The target is Peptidase C26 from a Gemmatimonadota bacterium.

Target sequence: MTRVVAVSATRRTDAGRERVALNMAYVRALTRAGLVPLLVPPVLEPDAACAALERVQGLVLTGGEDVEPSRYRAAPHPKLGETDPARDAVELALIAGAERRRLPILAICRGIQIVNVALGGTLYQDLASERGGGPIDHTDTAARHALRVEPHSLLHHTLGTVAASVNSRHHQAIREVAPTLRATAWAEDGVIEGVERADRAAPWTLAVQWHPEDDTEDALFRGFAQAIG

Starting nanobody (both chains are numbered sequentially): QVQLQESGGGLVQPGGSLRLSCAASGRTISDSPSSWFRQAPGKEREFVAVAIPLIDLSFYADSVQGRFTVSRDDAKNTVYLQMNSLKPEDTAVYYCAIRVNYRDGGYTRYWGQGTQVTVSS

Structure prediction before any mutation:
Amino acid sequence: MTRVVAVSATRRTDAGRERVALNMAYVRALTRAGLVPLLVPPVLEPDAACAALERVQGLVLTGGEDVEPSRYRAAPHPKLGETDPARDAVELALIAGAERRRLPILAICRGIQIVNVALGGTLYQDLASERGGGPIDHTDTAARHALRVEPHSLLHHTLGTVAASVNSRHHQAIREVAPTLRATAWAEDGVIEGVERADRAAPWTLAVQWHPEDDTEDALFRGFAQAIG
Amino acid sequence: QVQLQESGGGLVQPGGSLRLSCAASGRTISDSPSSWFRQAPGKEREFVAVAIPLIDLSFYADSVQGRFTVSRDDAKNTVYLQMNSLKPEDTAVYYCAIRVNYRDGGYTRYWGQGTQVTVSS
């Protein structure tokens, strides 16, 4: 049975031409898990985004731009990076549609952030300036940091461990968790690295702050594929 | 400051219906997640329902799914909980809670005083 999943994408400008883009690491990880990725352009009308979900069995939200702070009622921070309000609108529509259709959701990096915001949570716009200096530089792509996972969580079951070492390349993170989510993974400095649905009867949802698509261990992608069936 | 005033509680027979209201003052709440919680005698306060305005969806505890509906009237700055097919185990004090996000990225949760719902013969 072919298992098609919608995958959010970014917009990239190259020599004056706009392109829909997605890091190949996502495509490779999903393909290894037996899934067929179908890219959703970041410029669809909300109704078109919802229609795209009629033909898929899951939703993947990928890395990219910062989330527009007005989406969680915040003023822009001076260190706010590039935003894309059209991409935000598409992904909010995809999240709402996936919720209505009870589709499994795997959300990565920006993905954990936009899912949290969609469901009513907030973000730190810049960890360094808003949380102060700490032992972990979450923007250092050459470094890894320890991850603590809540025992008996969906994430624990999916990873097979309560302790791991993960990559990091982000300056934003969850500040306040949305009402229907709960945090189940943390860095040693307390930065939230994973959330899942608070209600165990809710559809499968895992959202993580690190980039599992860049690792050779595909546990999250296999768990997502298993949830699809 | 946000002030919340619940109303609409009372005594009702099993299978009956009630509609709770939560009127907010001090701030427009149309962009705020709006929740209902309840606390039965001798038990911890538990989640009942939440309305999430950003994606226009509502979520419910398993025990009330299909029987309760949360809604809002933005013109009246009011949140409602329609409770149908009431059972004795729904007996509790019901609290409205509003989560207000601030421009600095923080939030405050405001609580109402509560309204009693009693379901008995």

All structures and binding changes here are computed predictions, unconfirmed by measurement.

## Position 50

Problem: What does V50I do in the binder's CDR2 loop?

Solution: The predicted effect is neutral. Val50 only grazes target Pro179 and Thr180. The larger isoleucine packs against Pro179 without evident benefit, so the starting sequence remains the working design.

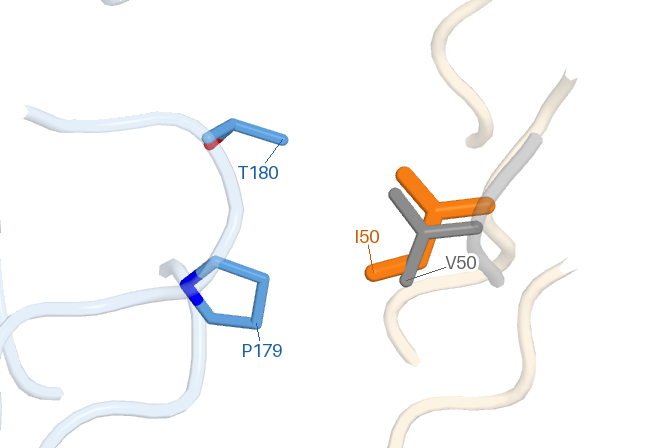
V50I near Pro179 and Thr180, with the old side chain gray, the new one orange and target residues blue. Here and below, any dashes link polar atoms that lie close in one sampled model; the discussion ignores those that don't recur across predictions.

## Position 101

Problem: How does N101L, in CDR3, fare?

Solution: It is predicted to improve binding. Asn101 rests against target Thr122, whereas leucine lies against target Tyr72 and Arg73. A nonpolar side chain may suit the aromatic ring and arginine's hydrocarbon stem. Leu101 enters the working design.

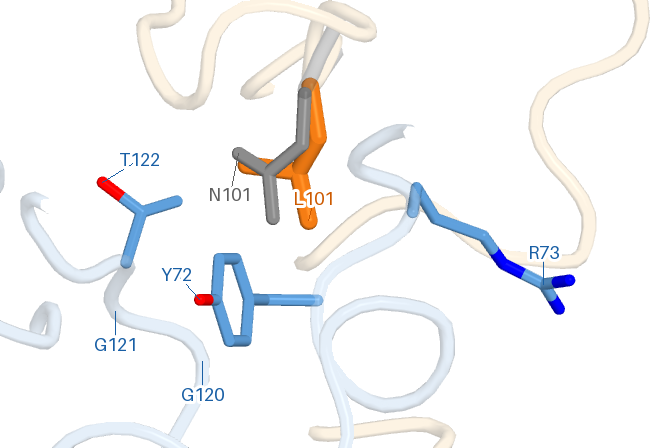
N101L with target Tyr72, Arg73 and Thr122.

## Positions 33 and 59

Problem: What follows from P33L + F59Y, in CDR1 and CDR2?

Solution: The pair is computed to be unfavorable and is dropped. Leu33 packs on target Gly120 and Pro179, which proline only brushes. Tyr59 keeps phenylalanine's contacts with target Glu99, Leu119 and Thr180, adding a hydrogen bond to Glu99. However, binder Ile52 and Arg99 lose their packing on Pro179, and Arg99 its bond to target Val177. These losses may outweigh the gains.

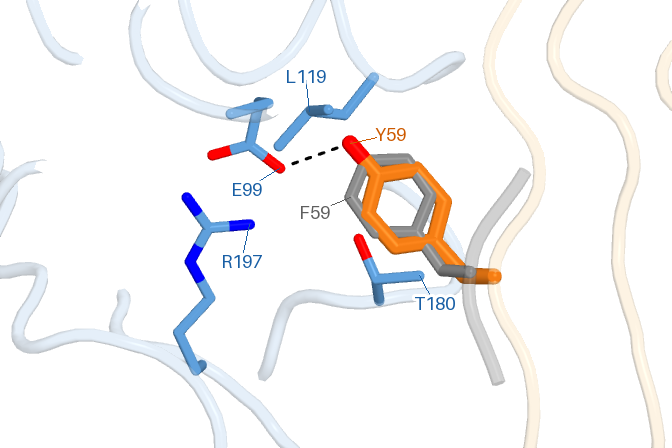
F59Y with target Glu99, Leu119 and Thr180.

## Positions 59 and 103

Problem: What about F59H + R103Y, spanning CDR2 and CDR3?

Solution: This variant is predicted to impair binding severely and is discarded. No reliable bound arrangement emerges, so new contacts cannot be read. Phe59's packing and Arg103's hold on target Ala75 are both at stake, and either replacement could be responsible.

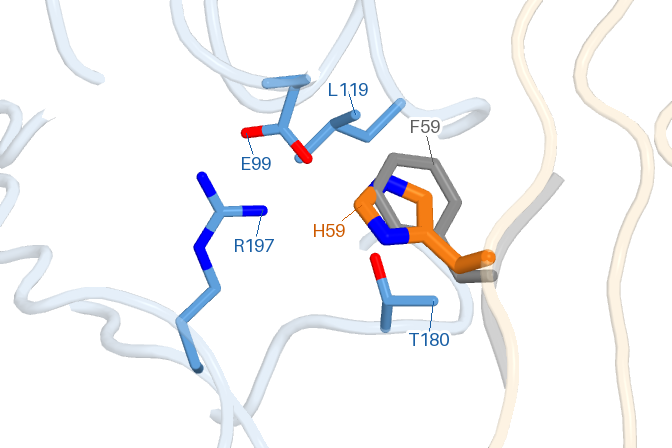
F59H with target Glu99, Leu119 and Thr180.

## Position 102

Problem: Does Y102L, in CDR3, matter?

Solution: Yes, the predicted effect is positive, and Leu102 is kept. Tyrosine merely skims target Arg73 and Ala74, and leucine skims these and Tyr72. The contacts do not explain the gain.

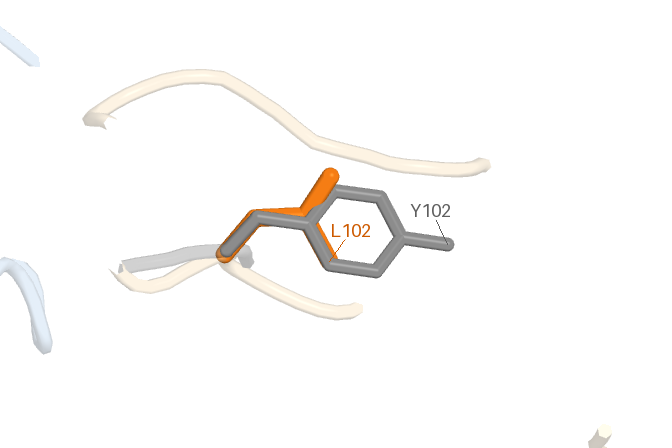
Y102L, with no target residue close enough to draw.

## Position 99

Problem: What happens when R99K swaps one positive CDR3 residue for another?

Solution: The swap is predicted to destabilize the complex, so arginine stays. Binder Arg99 hydrogen-bonds to the backbone of target Gly120 and Val177 and packs on Pro179. Lysine hardly reaches them, suggesting that arginine's length and broad guanidinium group matter beyond its charge.

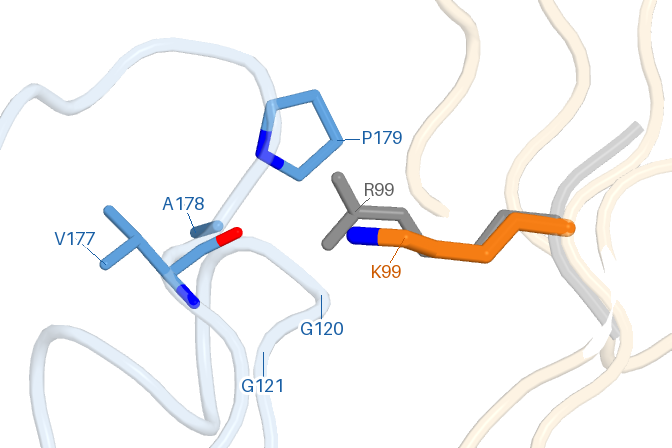
R99K with target Gly120, Val177 and Pro179.

## Position 103

Problem: What does R103G do in CDR3?

Solution: It is computed to be unfavorable and is not kept. Glycine preserves the backbone hydrogen bond with target Ala75 but loses arginine's packing there, and binder Arg99 lets go of target Gly120. The side chain probably contributes packing and limits loop flexibility.

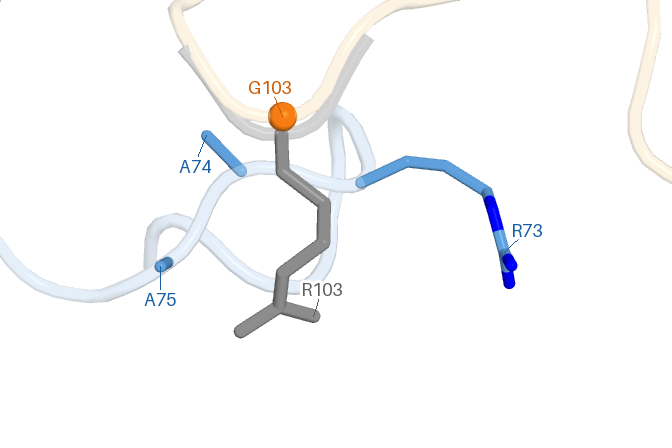
R103G with target Arg73, Ala74 and Ala75.

## Position 55

Problem: How does I55D, in CDR2, affect the complex?

Solution: The predicted effect is strongly negative, and isoleucine stays. Ile55 sits against target Leu92, Ala96 and Ala118, a nonpolar helical patch. With aspartate, the model finds no dependable placement, plausibly because burying a charge there is costly.

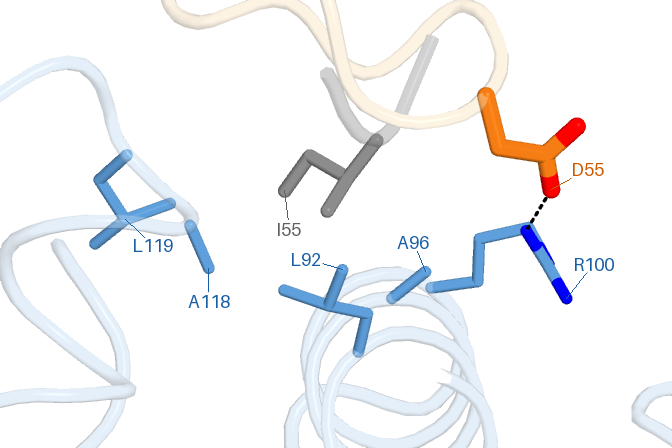
I55D with target Leu92, Ala96 and Ala118.

## Position 105

Problem: What comes of G105H, in CDR3?

Solution: It is predicted to impair binding greatly and is rejected. Gly105's backbone hydrogen-bonds to target Thr122, while histidine makes no lasting contact. Binder Arg99 gains a salt bridge to target Glu176, but binder Asp31 loses its own to target Arg73, and Leu101 leaves target Tyr72. The loop may need glycine's small size or flexibility to sit close.

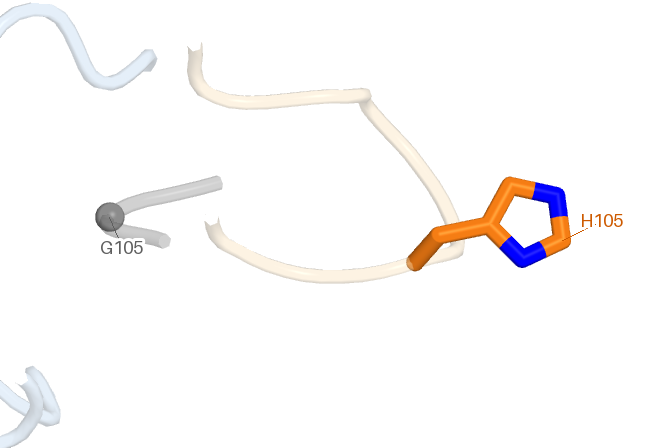
G105H, with the old binder overlaid on the new pose and no target residue near enough to draw.

## Position 107

Problem: What does Y107G change in CDR3?

Solution: Predicted binding is essentially unchanged, and the working design keeps tyrosine. Its packing on target Glu176 all but vanishes, while binder Pro33 and Leu54 gain contacts and Arg99 comes off target Pro179. The ring appears dispensable, or these shifts compensate.

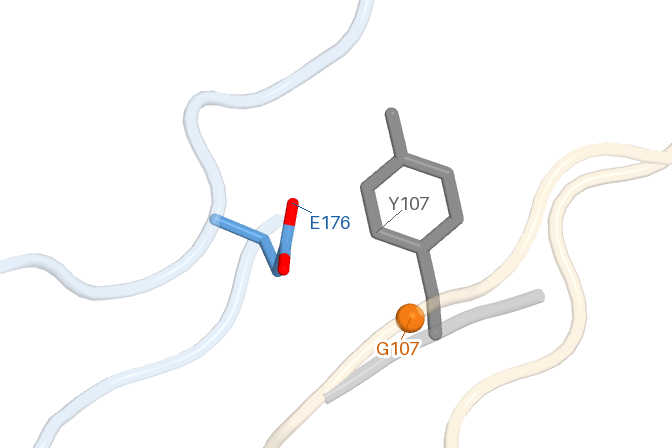
Y107G with target Glu176.

## Positions 103 and 104

Problem: How does R103P + D104G fare in CDR3?

Solution: The pair is predicted to destabilize the complex markedly and is set aside. Proline, which lacks a backbone NH, loses Arg103's hydrogen bond and packing with target Ala75. Gly104 retains a backbone bond to target Arg175 but forfeits aspartate's salt bridge. Both losses could contribute.

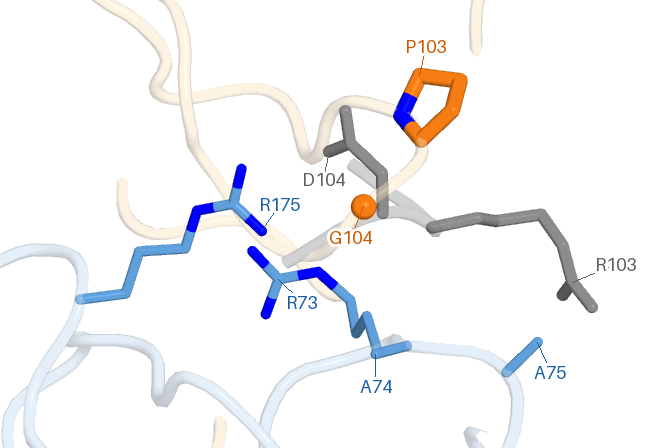
R103P + D104G with target Ala75 and Arg175.

## Position 59

Problem: What is the effect of F59R in CDR2?

Solution: It is computed to be unfavorable, so Phe59 remains. Arginine forms a salt bridge and a hydrogen bond with target Glu99 but gives up target Leu119. Binder Leu57 also loses target Ala96 and Arg100, and Ile52 loses target Pro179. Nonpolar packing seems worth more here than charge pairing.

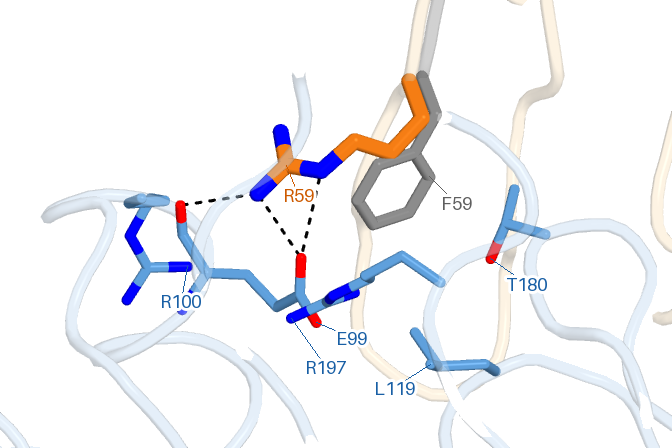
F59R with target Glu99, Leu119 and Thr180.

## Positions 54 and 55

Problem: What results from L54V + I55M, both in CDR2?

Solution: The predicted effect is sharply negative, and neither is kept. Leu54 packs on target Leu92, Val117 and Ala118, but the shorter valine scarcely meets the surface. Met55 holds target Leu92 and Ala96 but loses isoleucine's contact with Ala118. Shape apparently matters alongside hydrophobicity, though the replacements cannot be judged separately.

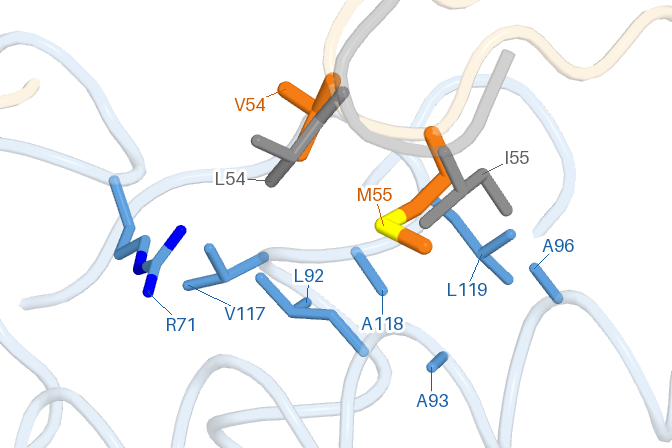
L54V + I55M with target Leu92, Ala96, Val117 and Ala118.

## Positions 101 and 102

Problem: What does L101Y + L102D do in CDR3?

Solution: It is predicted to stabilize the complex, and both replacements join the working design. Tyr101 keeps leucine's contacts with target Tyr72 and Arg73, extends to Gly120 and Thr122, and hydrogen-bonds to the Gly120 backbone, which binder Arg99 releases. Asp102, like leucine, stays peripheral. Tyrosine's reach is a plausible cause, but it is not tested alone.

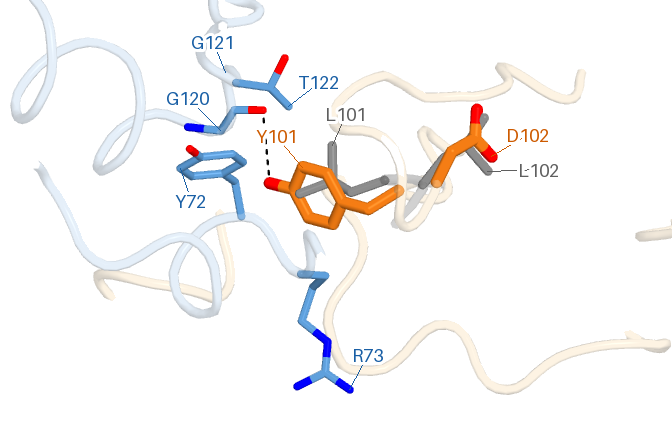
L101Y + L102D with target Tyr72, Arg73, Gly120 and Thr122.

## Position 102 again

Problem: How does D102P, in CDR3, compare?

Solution: It is computed to be highly unfavorable, so Asp102 stays. Neither residue makes much contact, but binder Tyr101 loses its packing on target Gly120. Proline's constrained backbone may distort the loop in a way that tyrosine, leucine and aspartate do not.

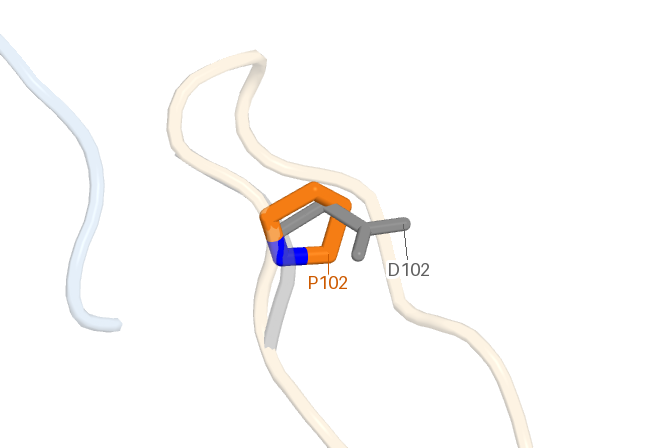
D102P, with no target residue within drawing range.

## Positions 104 and 106

Problem: What follows from D104G + G106Y in CDR3?

Solution: The variant is predicted to impair binding and is not adopted. Tyr106 packs on target Arg175, which Gly106 only grazes, but Asp104's salt bridge to that arginine disappears. Binder Tyr101 also loses packing on target Tyr72 and Gly120. The new packing seems insufficient compensation, though neither replacement is isolated.

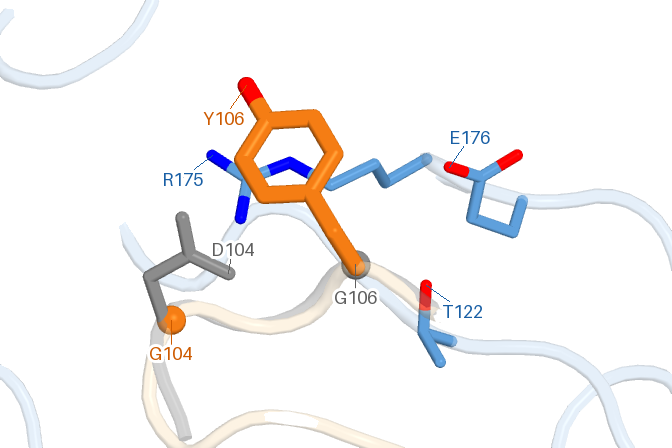
D104G + G106Y with target Thr122, Arg175 and Glu176.

## What the target wants

The best design carries N101Y + Y102D relative to the start. It is predicted to bind far better, with a confidently modelled interface.

Final sequence: QVQLQESGGGLVQPGGSLRLSCAASGRTISDSPSSWFRQAPGKEREFVAVAIPLIDLSFYADSVQGRFTVSRDDAKNTVYLQMNSLKPEDTAVYYCAIRVYDRDGGYTRYWGQGTQVTVSS

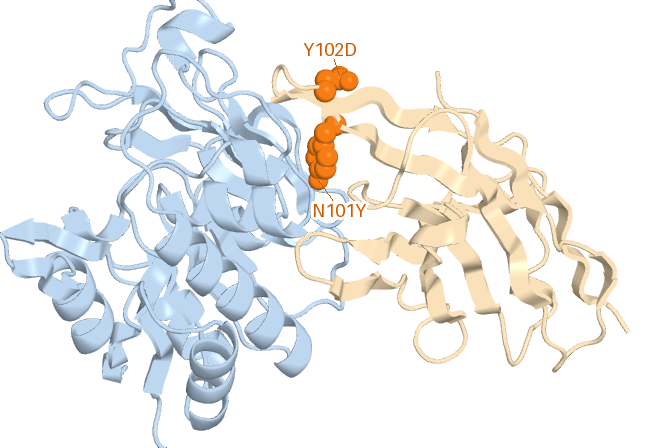
The final complex, with the target pale blue, the binder pale orange and the changed side chains as orange spheres.

In CDR2, the predictions favor well-fitted nonpolar side chains: Leu54 and Ile55 on the target patch around Leu92 and Ala118, and Phe59 against target Leu119. Ile52 and Leu57 extend this packing, while Asp31 in CDR1 pairs with target Arg73, though these are never varied.

In CDR3, they favor arginine at 99 to reach the target's Val177 backbone, and a large side chain at 101 against target Tyr72 and Arg73, with tyrosine alongside Asp102 doing best. They also favor keeping Arg103 on target Ala75, Gly105 at target Thr122 and, less certainly, Asp104 paired with target Arg175. Binder positions 50 and 107 tolerate the replacements tried.

The predictions argue against charge at binder positions 55 and 59, lysine at 99, proline at 102, glycine at 103 and bulk at 105, and against new contacts that come at the cost of existing packing.